User: The target is an OmpH family outer membrane protein: MRTRLWLALFAAAPLLATGCARHHSQIAVVNVASLEQSWPKFQNYANQLQANFVAIRDSKLKPDEKRRQFAQLSQQSLRWQNEVSNDVRGAVQNIASQRNYQIVVTRQGVAFGGEDITDDVKAALKIPLTSPSPGSTK

The starting nanobody is: QVQLVESGGGLVQAGGSLRLSCAASGIDDFYDPMAWYRQDPGKQRALVARIMLFGSIKYDDSVKGRFTISRDNAKNTVHLQMNSLKPEDTAVYYCNAYVIEEDSDYWGQGTQVTVSS

Predicted starting complex, target first:
């Protein structure tokens, strides 16, 4: 029954019209850019990688030593990317299990539809929410 | 010979989008950091976004959430997707590559981006 997350093709199938989703999307959407933008852990890793890159690039080390240092920096970058990806995947898996989503996709692949769980993922990972104030105090 | 050729600049209305592309030739490794810089009239070039080793990315705070840098390794091309453009994004945008093997920076000739109200 999913529709647009795949390309789609139309499944002529045996879609029994009565089998449509009831009230609740089986598809959730995560805005990964919004997570990265608000996530202090991710920002700290990006800042450290940038600072280390500049330090190596502007050093007086010989080219062979610069290449070795960049190789070490690349390994660190990969470890941090894996850690962040695992954090997000774990949070998404828990939310999908709790709410019975069949598929969770990134925002960039979706023209419309799906339930946006970005704030729920932020909460699970303890990422600050940047949403506007609710507008009600009392 | 390392050469960088930018394309995709132009005139666009505020709120619009542009996609800049930078085709690199003469670079053997996909690991070399590549970046987009901007230059405002009368000012020094400033970093907009850098894609580093293994795809790690740094953005200037002013473009986070609006711009996306990406690399197409098959075509040895770097892109800057610029969304929600504002008049203050008007500048000449330059592609940069740091070629680790040569310990050298290379620059493109620049592409003008103009955002009208």
């Amino acid at each position: 029954m999913r529709t647009r997350l795949w390309l789609a093709l139309f499944a002529a199938a045996p879609l029994l019209a009565t089998g449509c989703a009831r009230h609740h999307s089986q598809i959730a959407v995560v805005n990964v850019a919004s997570l990265e933008q608000s996530w202090p852990k991710f920002q700290n890793y990006a800042n450290q990688l940038q600072a280390n890159f500049v330090a190596i690039r502007d050093s007086k080390l010989k080219p062979d030593e610069k290449r070795r240092q960049f190789a070490q920096l690349s390994q660190q970058s990969l470890r941090w990317q894996n850690e962040v990806s695992n954090d997000v995947r774990g949070a998404v898996q828990n939310i999908a299990s709790q709410r019975n989503y069949q598929i969770v996709v990134t925002r960039q692949g979706v023209a419309f539809g799906g339930e946006d769980i970005t704030d729920d993922v932020k909460a699970a990972l303890k990422i600050p929410l940047t949403s506007p104030s609710p507008g009600s105090t009392k | 010979q390392v050469q960088l050729v930018e394309s995709g600049g132009g005139l666009v209305q505020a709120g619009g989008s542009l996609r800049l592309s930078c085709a690199a030739s003469g670079i053997d490794d996909f690991y070399d950091p590549m970046a987009w810089y901007r230059q405002d009239p009368g000012k020094q070039r400033a970093l907009v976004a850098r894609i580093m080793l293994f795809g790690s990315i740094k953005y200037d705070d002013s473009v986070k959430g609006r711009f996306t840098i990406s690399r197409d390794n098959a075509k040895n091309t770097v892109h800057l997707q610029m969304n929600s453009l504002k008049p203050e994004d008007t500048a000449v945008y330059y592609c940069n590559a740091y070629v680790i093997e040569e310990d050298s920076d290379y620059w493109g000739q620049g592409t003008q981006v103009t955002v009208s109200s």

Advisor: Every structure and binding outcome here comes from prediction, not measurement.

User: Numbering each chain sequentially, what does the binder substitution Tyr98Gln do?

Advisor: Tyr98 in CDR3 rests against target Phe53, Arg57 and Phe70. With glutamine, predicted binding is greatly reduced. The binder can no longer be placed reliably, which suggests this patch needs the broad aromatic ring.

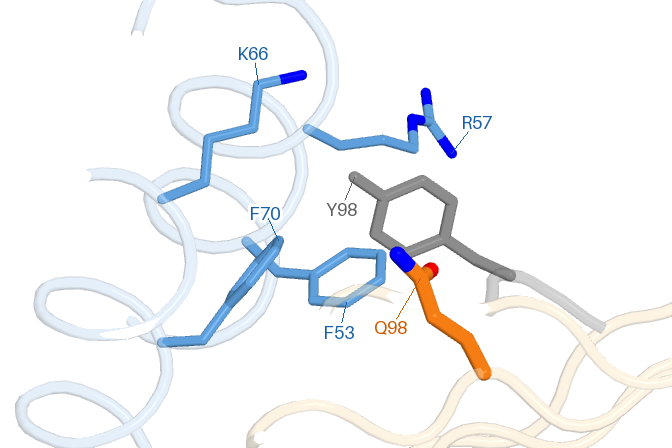
Tyr98Gln, with the old side chain gray, the new one orange, and target Phe53, Arg57, Lys66 and Phe70 blue. The close-ups each come from a single predicted structure, whose polar contacts are dashed; the text counts only contacts that most of the models share.

User: What about Met52Leu in CDR2?

Advisor: Met52 touches target Leu49, Gln50 and Phe53. Leucine improves predicted binding and is carried forward. It keeps those partners, while the binder shifts and its Ser56 gains contacts with target Ala46, Leu49 and Gln50. A less flexible hydrophobic side chain may fit this surface better.

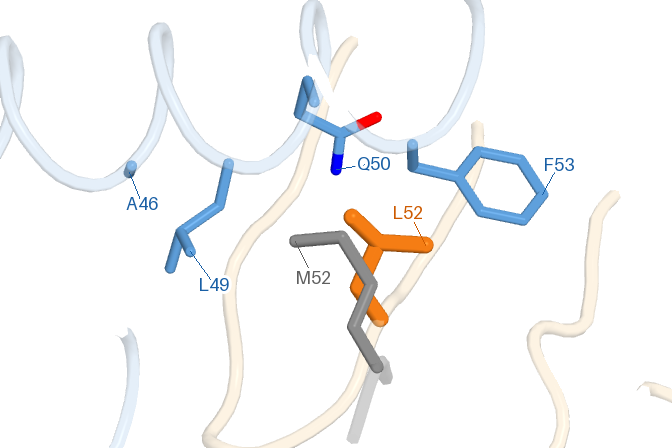
Met52Leu beside target Ala46, Leu49, Gln50 and Phe53.

User: And Phe30Pro in CDR1?

Advisor: Phe30 has no lasting contact with the target. Predicted binding is essentially unchanged, so phenylalanine stays. Proline finds no partner either, probably explaining the tolerance.

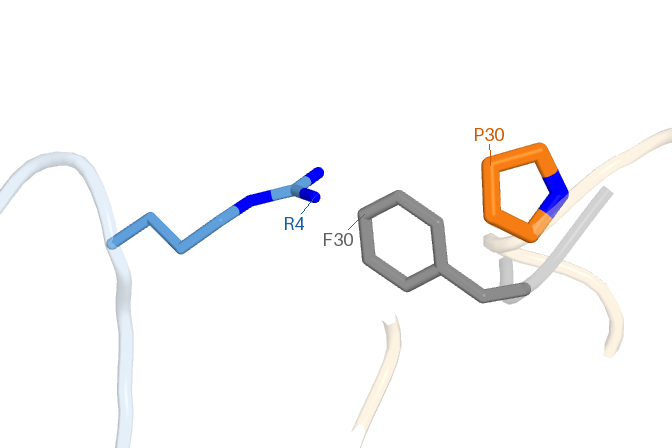
Phe30Pro with target Arg4.

User: How does Leu52Gln fare?

Advisor: Leu52 sits against target Leu49, Gln50 and Phe53. This variant is far less likely to bind, by the model. No dependable arrangement emerges, perhaps because burying a polar amide against leucine and phenylalanine is costly.

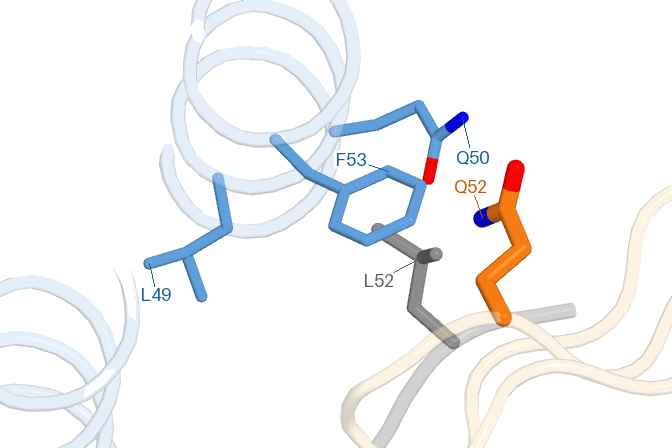
Leu52Gln near target Leu49, Gln50 and Phe53.

User: What happens with Phe54Met in CDR2?

Advisor: Phe54 leans on target Ser77 and Leu78. Methionine leaves predicted binding about the same and is not kept. It touches target Ser77 and Gln81, so a ring seems unnecessary here.

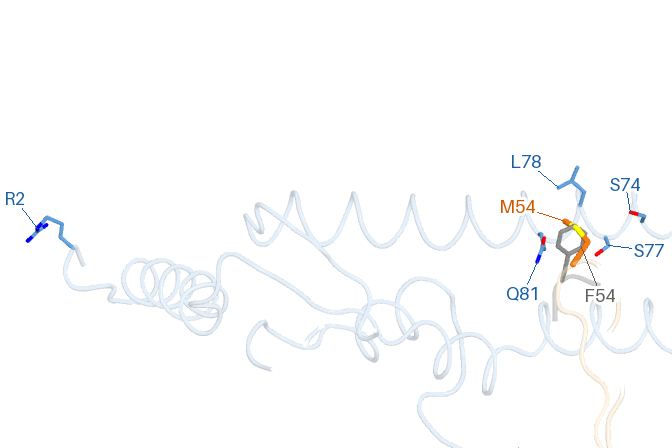
Phe54Met with target Ser74, Ser77, Leu78 and Gln81.

User: The next step is Tyr98Asp. What follows?

Advisor: Tyr98 still covers target Phe53, Arg57 and Phe70. Predicted binding is sharply reduced. As with glutamine, the complex has no trustworthy placement; a negative charge near Arg57 apparently cannot replace the ring's packing.

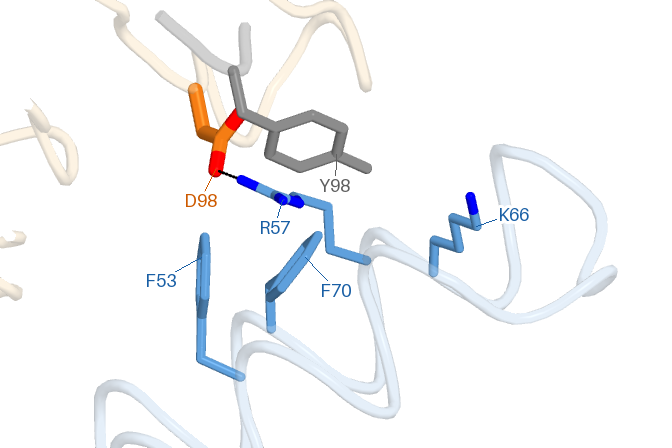
Tyr98Asp beside target Phe53, Arg57, Lys66 and Phe70.

User: What about Arg50Leu in CDR2?

Advisor: Binder Arg50 hydrogen-bonds to target Gln50 and lies against Phe53, close to the like charge of Arg57. Leucine makes the design much less likely to bind, by the model. It still touches Phe53, but the hydrogen bond disappears, and a shift costs binder Leu52 and Ser56 their Gln50 contacts too. That network probably outweighs any charge repulsion.

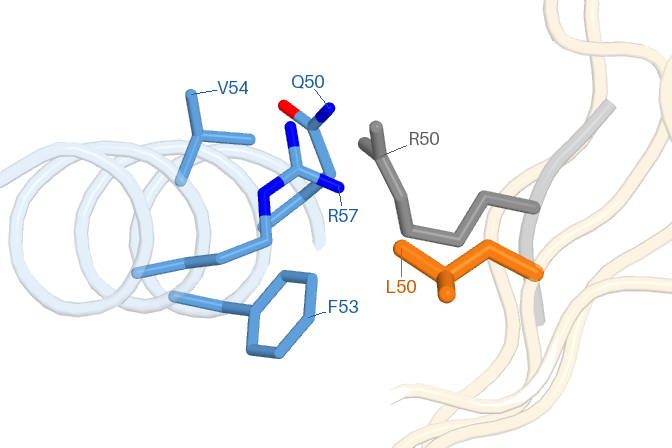
Arg50Leu with target Gln50, Phe53, Val54 and Arg57.

User: And Glu101Trp in CDR3?

Advisor: Glu101 forms a salt bridge with target Arg67. Predicted binding holds roughly level, and glutamate stays. As the binder shifts, tryptophan lies against Arg67 and hydrogen-bonds to it through its backbone, possibly offsetting the lost charge pair.

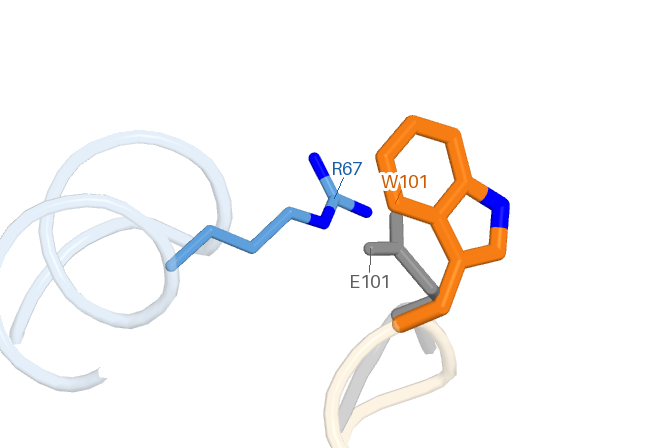
Glu101Trp next to target Arg67.

User: What does Lys58Tyr do in CDR2?

Advisor: Lys58 touches target Gln50. Predicted binding is improved, making this the best design so far. Tyrosine spans target Asn47 and Gln50, and a shift brings binder Tyr31 and Leu53 onto target Phe70, though Phe54 and Ser56 of the binder lose some contacts. The flat ring may offer the two amides a broader surface.

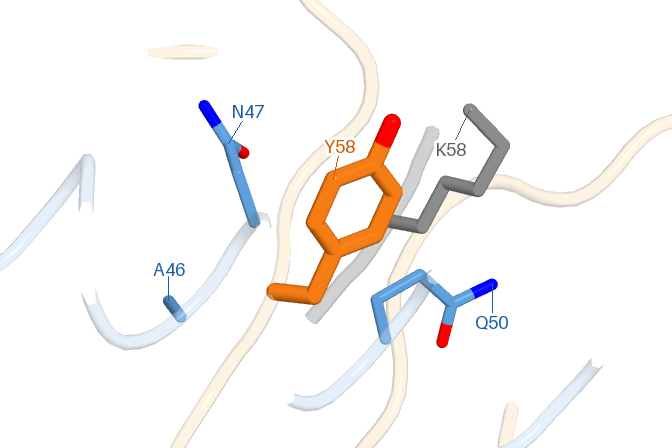
Lys58Tyr beside target Ala46, Asn47 and Gln50.

User: How about Tyr58Phe?

Advisor: Tyr58 lies across target Asn47 and Gln50. Removing its hydroxyl leaves predicted binding practically unchanged, so tyrosine remains. Phenylalanine keeps both contacts, suggesting the ring is what matters.

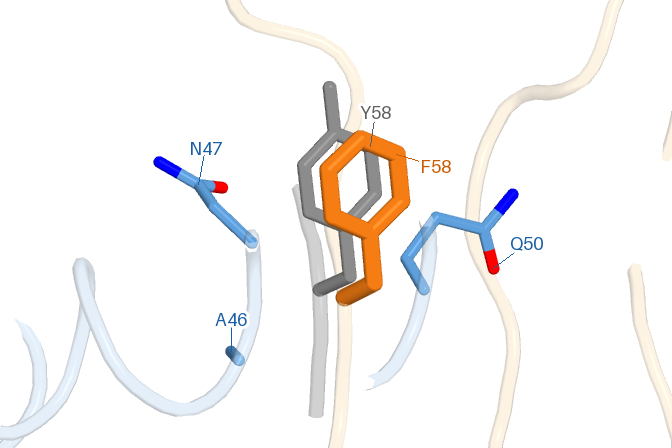
Tyr58Phe with target Ala46, Asn47 and Gln50.

User: And Tyr31Trp in CDR1?

Advisor: Tyr31 meets target Phe70 and Ser74 and hydrogen-bonds to the Ala71 backbone. The variant is about as likely to bind, by the model, and is not adopted. Tryptophan rests on Phe70 and Ala71, seemingly an even trade.

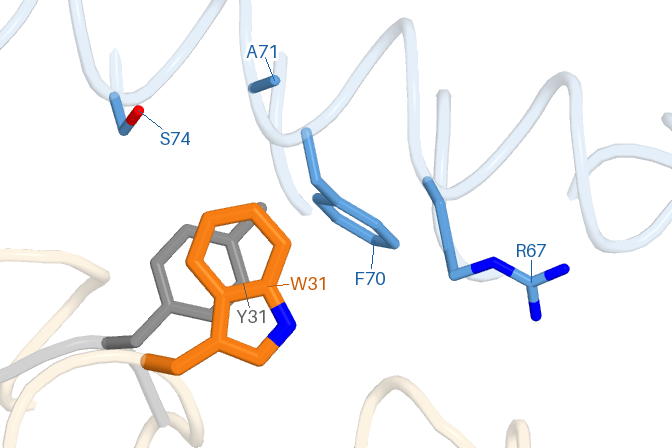
Tyr31Trp near target Arg67, Phe70, Ala71 and Ser74.

User: What comes of Asp105Glu in CDR3?

Advisor: Asp105 only grazes target Arg57. Predicted binding is effectively unchanged, so aspartate stays. The longer glutamate makes a salt bridge with Arg57, but the cost of shedding water and fixing a flexible side chain may cancel the benefit.

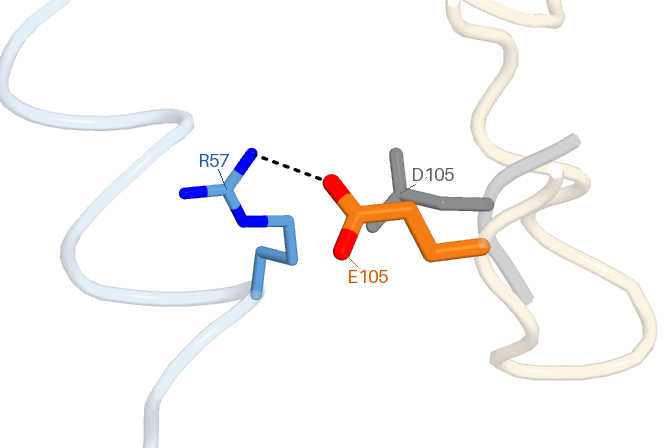
Asp105Glu beside target Arg57.

User: What about Leu52Gly?

Advisor: Leu52 nestles against target Leu49, Gln50 and Phe53. Glycine reduces predicted binding. It makes no stable contact, and binder Tyr31 and Leu53 lose target Phe70. Together with the methionine and glutamine results, this suggests the site needs nonpolar bulk.

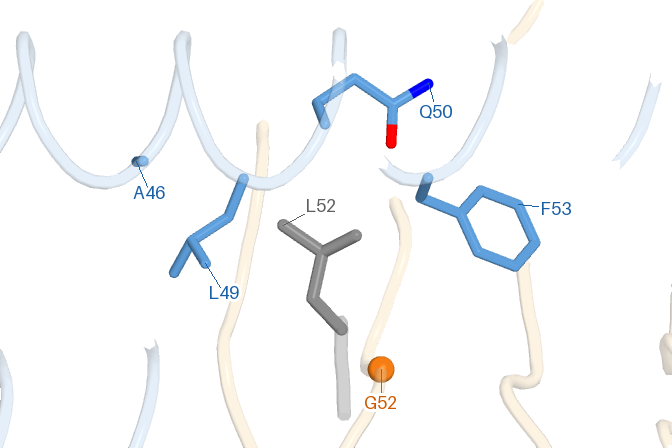
Leu52Gly with target Ala46, Leu49, Gln50 and Phe53.

User: The next step is Ser56His in CDR2. How does it fare?

Advisor: Ser56 hydrogen-bonds to target Ser77. With histidine the design is more likely to bind, by the model, and the substitution is kept. The ring contacts target Leu49, Ser77, Trp80 and Gln81 and hydrogen-bonds to the backbones of Ser77 and Gln81, while binder Tyr59 gains target Gln37. Histidine probably fills more space while still satisfying polar partners.

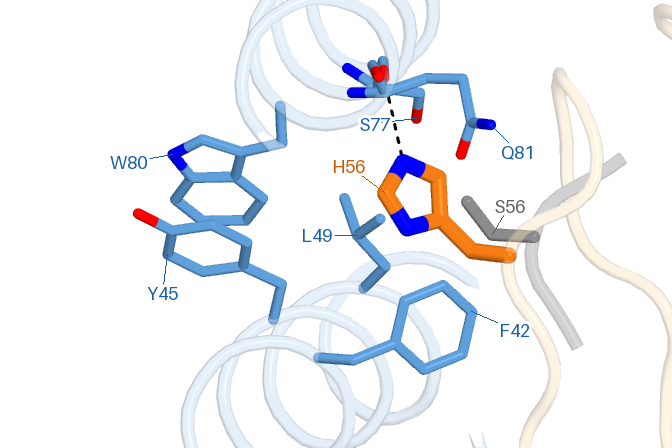
Ser56His among target Phe42, Tyr45, Leu49, Ser77, Trp80 and Gln81.

User: And Phe54Gly?

Advisor: Phe54 now lies along target Ser74, Ser77 and Leu78. Predicted binding is about level with the best design so far, which keeps phenylalanine. Glycine merely brushes the target, but binder Leu53 gains contacts with target Phe70, Leu73 and Ser77, which may compensate.

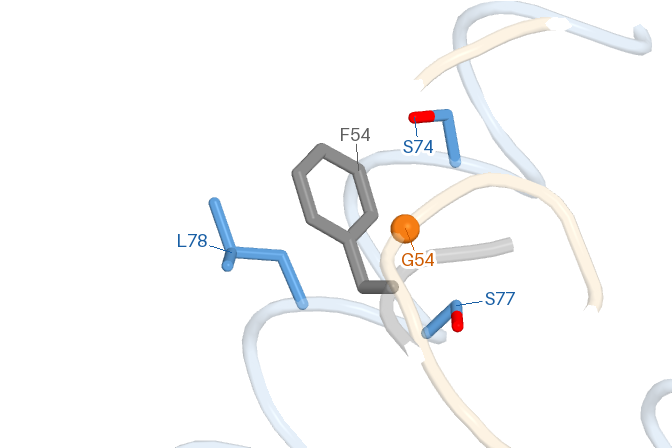
Phe54Gly near target Ser74, Ser77 and Leu78.

User: What does Gly55Ser do in CDR2?

Advisor: Gly55 makes only glancing contact with target Phe42. Predicted binding is reduced, so glycine stays. Serine finds no steady partner, and the mixed gains and losses elsewhere do not clearly explain the result. The loop may need glycine's backbone freedom.

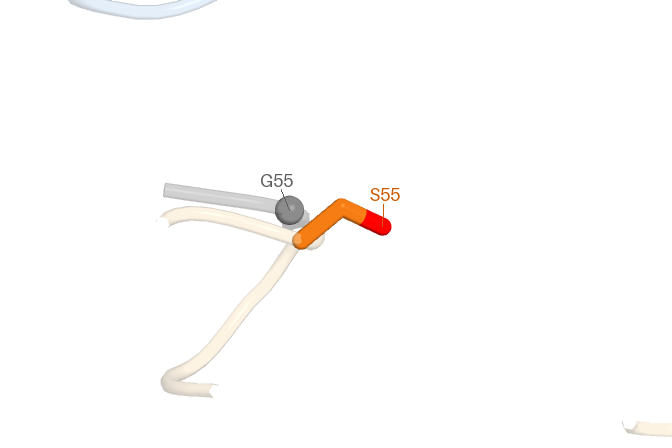
Gly55Ser, with no target residue close enough to be drawn.

User: Which design is best overall?

Advisor: The one carrying Met52Leu, Ser56His and Lys58Tyr, whose predicted binding is greatly improved over the start: QVQLVESGGGLVQAGGSLRLSCAASGIDDFYDPMAWYRQDPGKQRALVARILLFGHIYYDDSVKGRFTISRDNAKNTVHLQMNSLKPEDTAVYYCNAYVIEEDSDYWGQGTQVTVSS

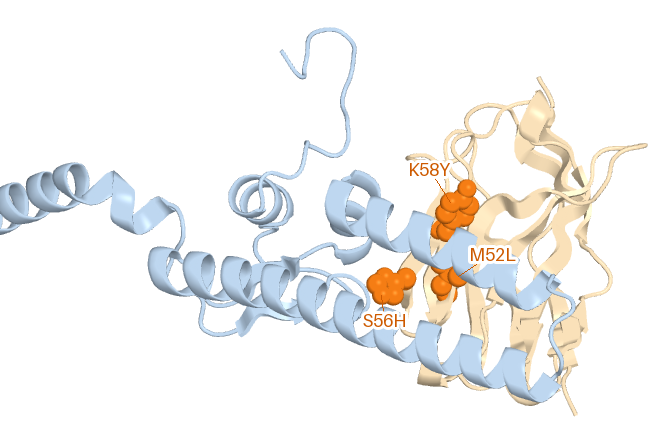
The whole final complex, with the target pale blue, the binder pale orange and the side chains that differ from the start as orange spheres.

User: What does this target want from a binder?

Advisor: The predictions favor covering the target's helical surface around Leu49, Gln50, Phe53 and Phe70. On the binder, that means an aromatic Tyr98, a hydrophobic Leu52 and an Arg50 that hydrogen-bonds to target Gln50. They also favor an aromatic ring at binder position 58, against target Asn47 and Gln50, and histidine at 56, combining packing with hydrogen bonds at target Ser77 and Gln81.

Binder positions 30, 31, 54, 101 and 105 tolerate the substitutions tried, and an extra salt bridge need not improve predicted binding. The predictions argue against smaller polar residues at 98, glutamine or glycine at 52, leucine at 50 and serine in place of Gly55.